Student: The target is a bacterial acyl-CoA hydrolase: MTEVKGKTANESRVFKTSRVFPTDLNDHNTLFGGKILAEMDMVASISASRHSRKECVTASMDWVDFLHPVRSSDCVSYESFVIWTGRTSMEVFVKVVAEDLISGEKRIAATSFVTFVALSKENNPVPVPRVTCRTASYT

The starting nanobody is: DVQLQESGGGLVQAGGSLRLSCAASGSISSFDVMGWWRQAPGKEREFVARINIGGIKRLADSVKGRFTISIDSAENTLALQMNRLKPEDTAVYYCFAVDSGSYWGQGTQVTVSS

Structure prediction before any mutation:
């Protein structure tokens, strides 16, 4: 298999912003970590598909580094993009930001890396484009 | 444009130590995550260590207890202290950083002789 045309991080970038729903809160009025993980996996999967233009499966989710709780009064934003590729795999960085809607204060709530594999229609791993660095487009 | 430059690689005997440094052209304290990946001959690039903006550090199981990652804000450098080195640690070590973009250094060779 030959290498496919490269793509920039912006071509895979995903943003999602949402309110915090009562059904997703724990007894301390903070967003359940499991909900955050699910949303991180969802946005990261979109980044992987945008990069590869293929169906993708999650191969692994690395350690999620929770920095701050997300409270019921916050709006929560997710940002993801592909940072690195193997032959058929993609490493996606995900950042979660909580914003206090009253004060406007923002803080990073979580970061993680998720690995995806691109699949053909026959469910076989297929090559993905390389990520080209905007500041280092060396060939 | 962010540029990363690794230094501190070299040849060392098994059991020895090396300290890798990564200098950044921009402020190192502004990145969401910084870290180290390595690539041995004939193998895919593998995770070694990372540190995020909140100070949370993660290390690969293969290097836990032997490697330490740190940021020196005064020197504007990311460091990887590598102790009790083994031949299997032989690889090119790459510094990486992530903010709204992703950046990789050119790599520095570490060779551990038996």
């Amino acid at each position: 298999m030959t290498e496919v045309k490269g793509k920039t991080a912006n071509e895979s970038r995903v943003f999602k912003t949402s309110r915090v729903f009562p059904t997703d809160l724990n007894d301390h009025n903070t967003l359940f970590g499991g909900k955050i993980l699910a949303e991180m996996d969802m946005v990261a999967s979109i980044s992987a598909s945008r990069h590869s233009r293929k169906e993708c499966v999650t191969a692994s989710m690395d350690w999620v580094d929770f920095l701050h709780p997300v409270r019921s009064s916050d709006c929560v934003s997710y940002e993801s993009f592909v940072i690195w590729t193997g032959r058929t795999s993609m490493e996606v960085f995900v950042k979660v930001v909580a914003e206090d809607l009253i004060s406007g204060e923002k803080r990073i709530a979580a970061t993680s890396f998720v690995t995806f594999v691109a699949l053909s229609k026959e469910n076989n791993p297929v090559p993905v484009p390389r990520v080209t660095c905007r500041t280092a487009s060396y060939t | 444009d962010v540029q990363l430059q690794e230094s501190g690689g070299g040849l060392v005997q098994a059991g020895g130590s090396l300290r890798l440094s990564c200098a950044a052209s921009g402020s190192i304290s502004s990145f969401d995550v910084m870290g180290w990946w390595r690539q041995a001959p004939g193998k895919e690039r593998e995770f070694v260590a990372r540190i995020n903006i909140g100070g949370i550090k993660r290390l690969a199981d293969s290097v836990k207890g032997r490697f330490t990652i740190s940021i020196d804000s005064a020197e504007n450098t990311l460091a990887l202290q590598m102790n009790r080195l083994k031949p299997e640690d032989t690889a090119v070590y790459y510094c990486f950083a992530v903010d709204s973009g992703s950046y990789w250094g050119q790599g520095t060779q570490v060779t551990v002789s038996s």

Tutor: All structures, and all verdicts on whether binding rises, falls or holds, are computed rather than measured.

Student: Is the binder variant with p.Asp99Gly, p.Gly101Ala and p.Ser102Ala predicted to bind more strongly?

Tutor: Yes, it is predicted to be stronger and becomes the incumbent, the design to build on. In CDR3, positions 99 and 101 only graze the target before and after. Ala102 rests against target Ile83 as serine did, and may suit that nonpolar neighbour better. Binder Trp104 gains a hydrogen bond to the backbone of target Ile83, and binder Gln3 meets target Tyr138. No single replacement can take the credit.

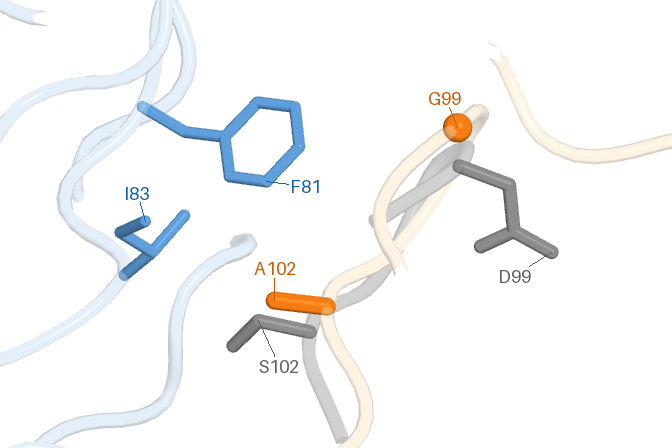
Replacements p.Ser102Ala and p.Asp99Gly near target Phe81 and Ile83, with old side chains gray, new ones orange and target residues blue. Here and below, any dashes link polar atoms that lie close in one sampled model; the text counts only contacts that most of the models share.

Student: Summarise the consequence of p.Asp32Tyr, p.Arg50Leu and p.Arg58His.

Tutor: Enhanced predicted binding, so all three join the incumbent. In CDR1, Tyr32 trades aspartate's salt bridge with target Lys95 for a hydrogen bond, and lies against target Phe93 as well as Lys95 and Ile108. In CDR2, Leu50 gives up salt bridges to target Asp62 and Asp65 and nestles against target Trp63 and Phe113. His58 stays on target Trp63, with a hydrogen bond replacing the salt bridge to target Asp65. Binder Ile53 now reaches target Ile108, though the contacts just gained by binder Gln3 and Trp104 disappear. Covering nonpolar surface plausibly outweighs the lost charge pairs.

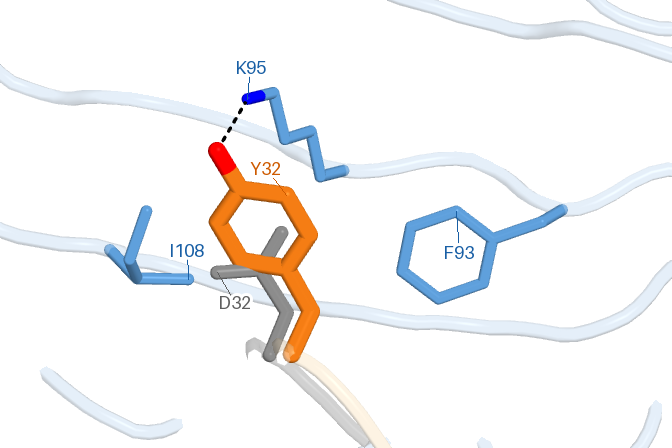
Replacement p.Asp32Tyr beside target Phe93, Lys95 and Ile108.

Student: Could you say whether p.Tyr32Trp, p.Val98Met and p.Ala102Ile are favourable together?

Tutor: No, they are predicted to be very unfavourable. Trp32 keeps tyrosine's neighbours but loses the hydrogen bond to target Lys95. In CDR3, Met98 adds target Ile83 to valine's partners, Phe81 and Phe93, while position 102 switches from target Ile83 to Phe81. Three larger side chains may crowd this surface.

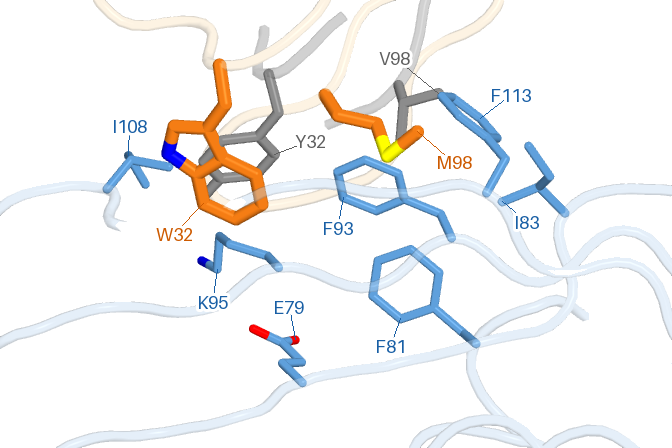
Replacements p.Tyr32Trp and p.Val98Met near target Phe81, Ile83, Phe93 and Lys95.

Student: Does combining p.Tyr32Leu, p.Asn52Phe and p.Ile53Val give a stronger predicted binder?

Tutor: No, it is modelled as far weaker, and the nanobody shifts. Leu32 still packs but cannot hydrogen-bond to target Lys95. In CDR2, Phe52 forfeits asparagine's hydrogen bond to target Asp65, Val53 loses target Ile108, and neither finds a lasting partner. Losing both polar links may unsettle the fit.

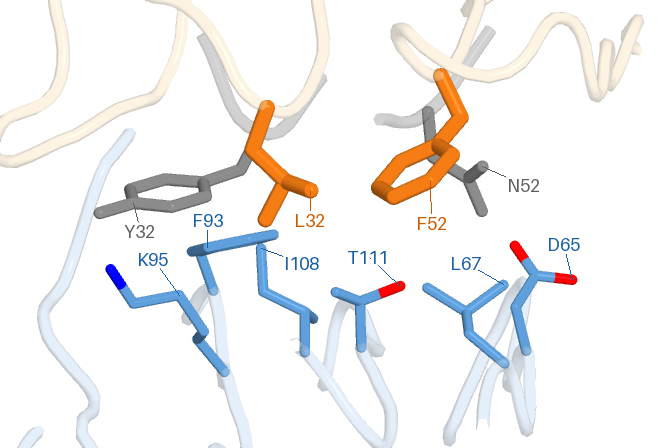
Replacements p.Tyr32Leu and p.Asn52Phe near target Asp65, Phe93 and Lys95.

Student: Summarise the effect of p.Tyr32Ser, p.Leu50Val and p.Tyr103Thr.

Tutor: Greatly reduced predicted binding. Ser32 still hydrogen-bonds to target Lys95 but no longer reaches target Ile108. Val50 retains leucine's partners, while Thr103 in CDR3 loses tyrosine's contact with target Arg134. The smaller side chains probably cover too little surface.

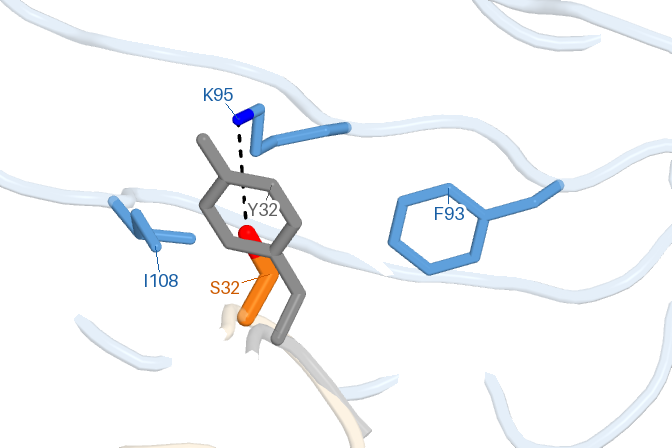
Replacement p.Tyr32Ser beside target Phe93, Lys95 and Ile108.

Student: Would p.Tyr32Trp, p.Val33Ile and p.Ile56Phe be favourable?

Tutor: No, the prediction is strongly unfavourable. Trp32 adds target Val97 but lacks the hydrogen bond to target Lys95. Ile33 in CDR1 still meets target Phe93 and Phe113, and Phe56 in CDR2 still meets target Asp65 and Leu67. The missing bond or extra bulk may matter, but such similar contacts hardly explain so large a drop.

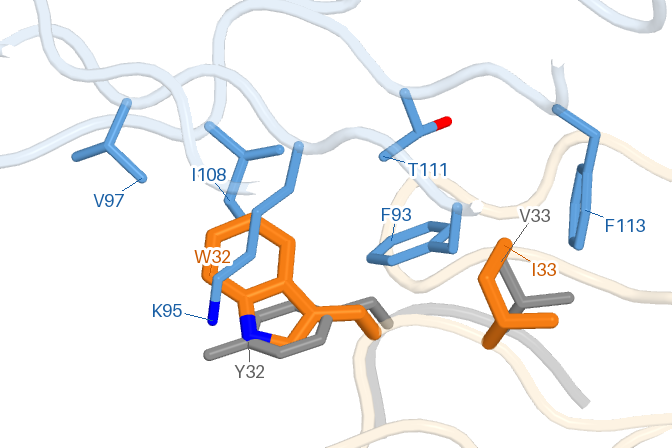
Replacements p.Tyr32Trp and p.Val33Ile near target Phe93, Lys95, Val97 and Phe113.

Student: Is the variant with p.Leu50Ala, p.Ile53Asp and p.Ser100Asn expected to be stronger?

Tutor: No, it is expected to be much weaker. Ala50 loses target Trp63 and Phe113, and the charged Asp53 leaves target Ile108, only brushing target Leu67. Asn100 in CDR3 preserves the backbone hydrogen bond to target Arg13. Lost hydrophobic packing is the likeliest cost.

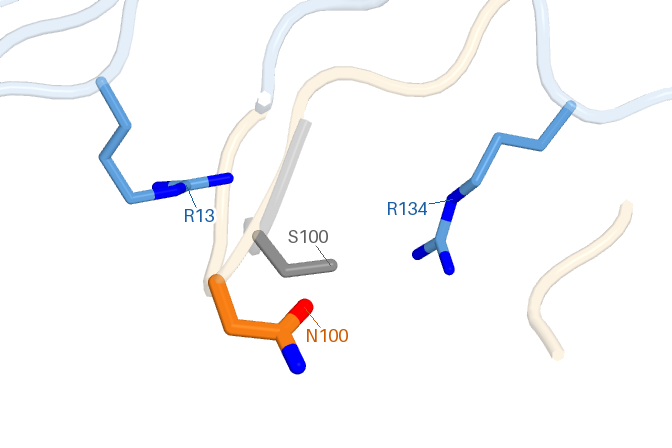
Replacement p.Ser100Asn near target Arg13 and Arg134.

Student: Summarise what follows from p.Asn52Tyr, p.Gly99Pro and p.Tyr103Arg.

Tutor: Sharply reduced computed binding. The nanobody cannot be placed reliably, so its new contacts are unknown. In the incumbent, Asn52 bonds to target Asp65, Gly99 skims target Phe81 and Tyr103 leans on target Arg134. Tyrosine might not fit at 52, proline could strain CDR3, and Arg103 could repel the target arginine.

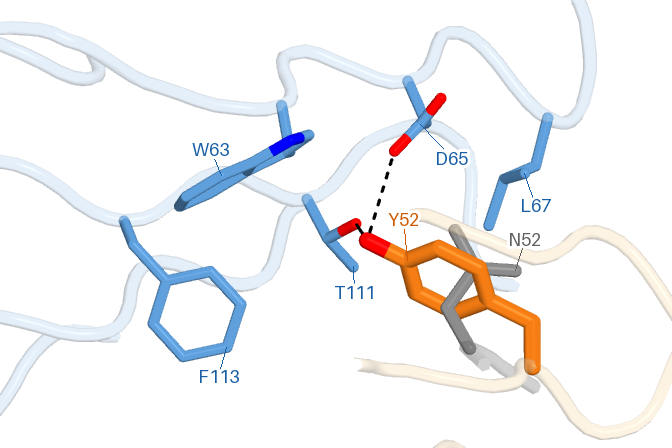
Replacement p.Asn52Tyr with target Trp63, Asp65 and Leu67.

Student: Could you say whether p.Tyr32Phe, p.Val98Ala and p.Tyr103Phe favour binding?

Tutor: No, they are modelled as highly unfavourable, and the nanobody repositions. Without the hydroxyl, Phe32 holds only target Ile108. Ala98 loses target Phe81, and Phe103 meets target Ser137 instead of Arg134. Binder Ser100 also loses its bond to target Arg13. New contacts elsewhere apparently fail to compensate for this trimming.

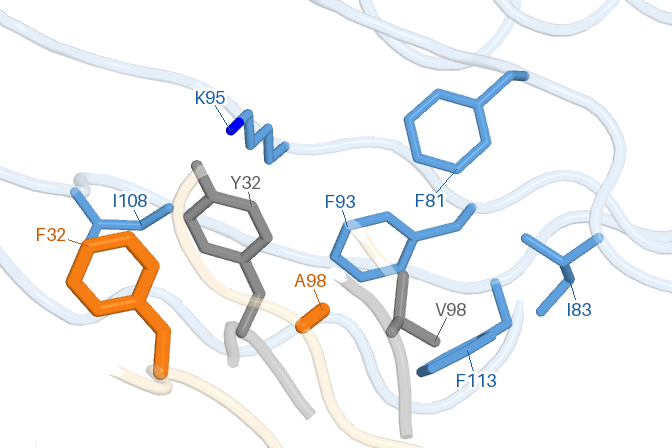
Replacements p.Tyr32Phe and p.Val98Ala near target Phe81, Phe93 and Ile108.

Student: Do p.Tyr32Asp, p.Leu50Arg and p.Ile53Leu make a stronger predicted binder?

Tutor: No, it is predicted to be weaker. Asp32 regains its salt bridge with target Lys95 but loses target Phe93. Arg50 keeps target Phe113 and bonds to the backbone of target Trp63 instead of packing against that residue. Leu53 loses target Ile108. The polar gains seem not to repay the lost packing.

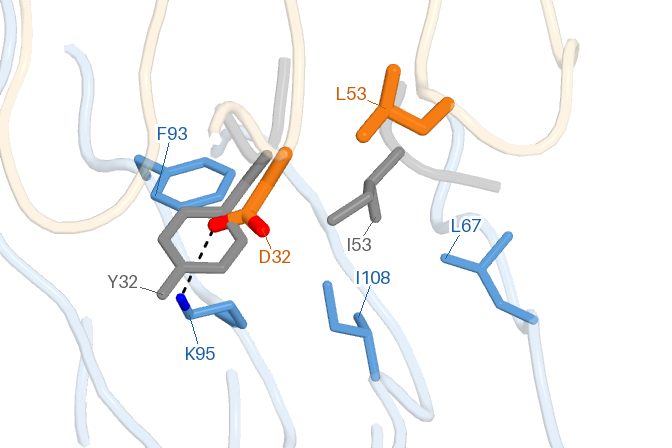
Replacements p.Tyr32Asp and p.Ile53Leu near target Leu67, Phe93, Lys95 and Ile108.

Student: Summarise the consequence of p.Tyr32His, p.Val33Leu and p.Asn52Ser.

Tutor: Greatly reduced binding is predicted. His32 maintains the hydrogen bond to target Lys95 but misses target Ile108. Leu33 keeps valine's aromatic partners, while the shorter Ser52 scarcely reaches target Asp65 and loses that hydrogen bond. Insufficient reach at binder positions 32 and 52 may be responsible.

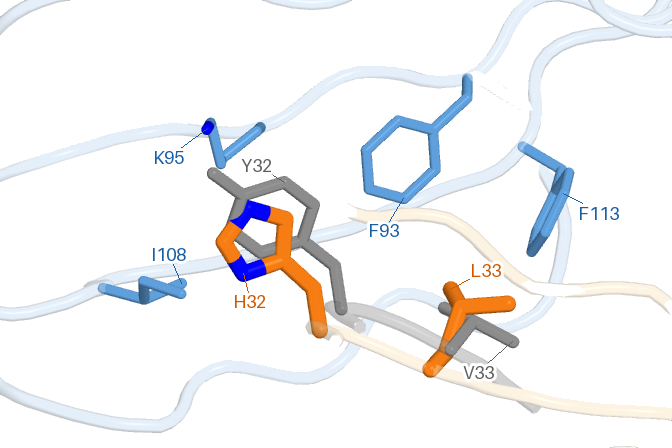
Replacements p.Tyr32His and p.Val33Leu near target Phe93, Lys95, Ile108 and Phe113.

Student: Are p.Tyr32Phe, p.Val98Tyr and p.Ser100Gly a favourable combination?

Tutor: No, they are computed to be very unfavourable, and the complex is too uncertain to read contacts from. Phe32 lacks the hydroxyl for bonding to target Lys95. Tyr98 may be too large for valine's place against target Phe81 and Phe93, and Gly100 may loosen the backbone that bonded to target Arg13.

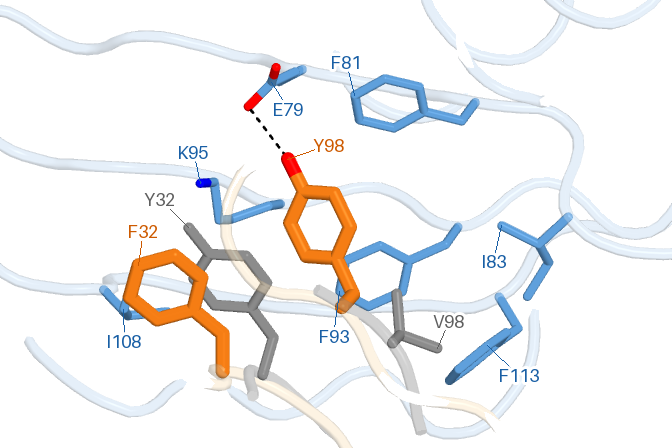
Replacements p.Val98Tyr and p.Tyr32Phe with target Phe81, Phe93 and Lys95.

Student: Is the variant with p.Tyr32Lys, p.Ala101Thr and p.Ala102Gly modelled as stronger?

Tutor: No, far weaker in the prediction. Lys32 loses target Phe93 and the hydrogen bond to target Lys95, whose positive charge may repel it. Gly102 gives up alanine's contact with target Ile83, and binder Arg45 ends up near the like-charged target Arg130. Thr101 gains a hydrogen bond to target Arg13, apparently too little compensation.

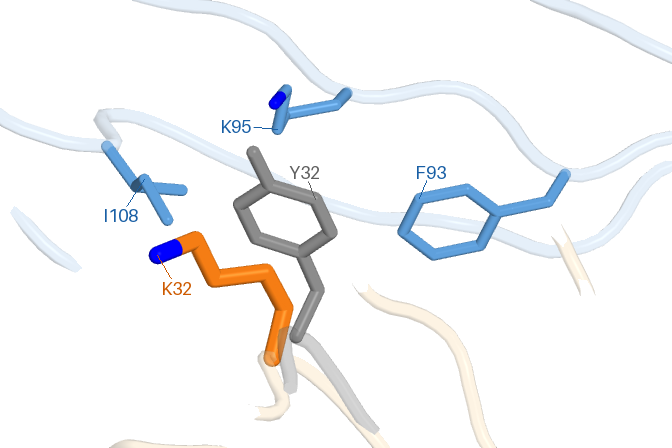
Replacement p.Tyr32Lys beside target Phe93, Lys95 and Ile108.

Student: Summarise the effect of p.Tyr32Asp, p.Leu50Arg and p.Asn52Asp.

Tutor: Much reduced predicted binding. Asp32 and Arg50 form salt bridges with target Lys95 and Asp62, respectively, but surrender packing against target Phe93 and Trp63. Asp52 puts a negative charge beside target Asp65, where asparagine made a hydrogen bond. The same two reversions cost less alongside p.Ile53Leu, suggesting that this repulsion adds harm.

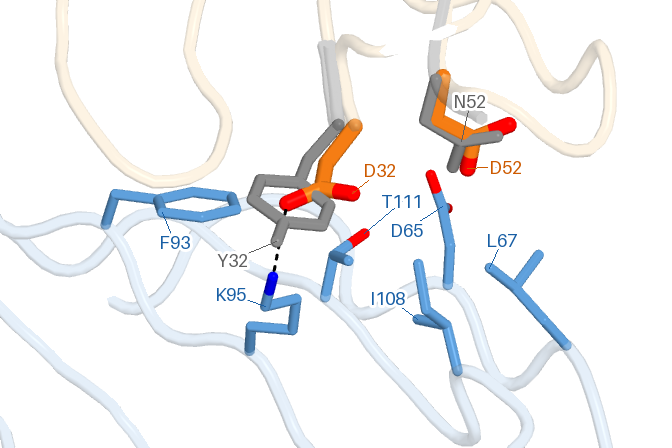
Replacements p.Tyr32Asp and p.Asn52Asp near target Asp65, Phe93 and Lys95.

Student: Could you say whether p.Asn52Thr, p.His58Ile and p.Ala101Met are favourable?

Tutor: No, they are predicted to be strongly unfavourable. Thr52 retains the hydrogen bond to target Asp65, but Ile58 loses histidine's bond and packing there, keeping only target Trp63. Met101 remains peripheral, and binder Ile56 loses target Leu67. A looser hold around target Asp65 may explain the decline.

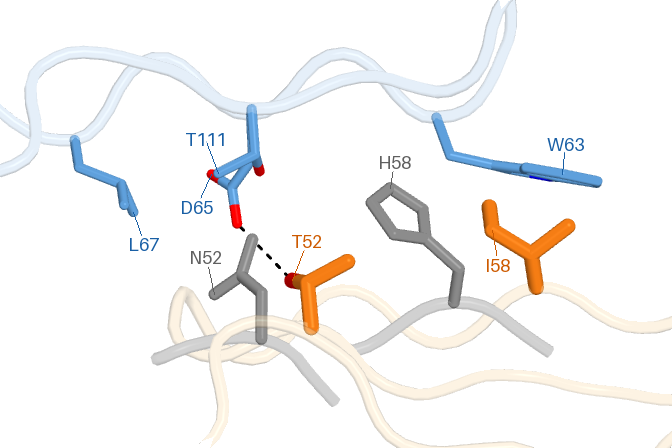
Replacements p.His58Ile and p.Asn52Thr near target Trp63, Asp65 and Leu67.

Student: Which design comes out best overall?

Tutor: The second variant remains the incumbent, predicted to bind far better than the start. It carries p.Asp32Tyr, p.Arg50Leu, p.Arg58His, p.Asp99Gly, p.Gly101Ala and p.Ser102Ala.

Its sequence is: DVQLQESGGGLVQAGGSLRLSCAASGSISSFYVMGWWRQAPGKEREFVALINIGGIKHLADSVKGRFTISIDSAENTLALQMNRLKPEDTAVYYCFAVGSAAYWGQGTQVTVSS

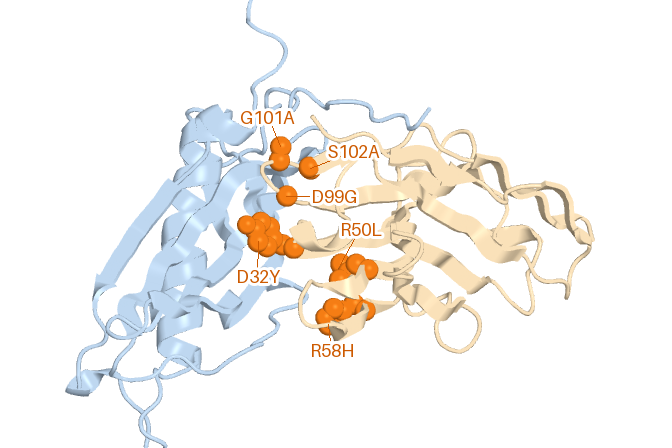
The final complex, with the target pale blue, the binder pale orange and side chains that differ from the start as orange spheres.

Student: What does this target want from a binder?

Tutor: The predictions favour snug nonpolar cover of its strands, supported by hydrogen bonds, although replacements come in groups, so each preference is an inference. Binder Tyr32 does both jobs, covering target Phe93 and Ile108 while bonding to target Lys95. Modest aliphatic side chains extend the cover: Leu50 on target Trp63 and Phe113, Val33 and Val98 around target Phe93, Ile53 on target Ile108, and Ala102 on target Ile83. Polar Asn52 and His58 suit target Asp65, Tyr103 suits target Arg134, and Ser100 makes a backbone bond with target Arg13.

The predictions disfavour trading that packing for salt bridges, shrinking side chains until contacts vanish, adding bulk at binder positions 33, 52 or 98, and placing like charges beside target Asp65 or Lys95.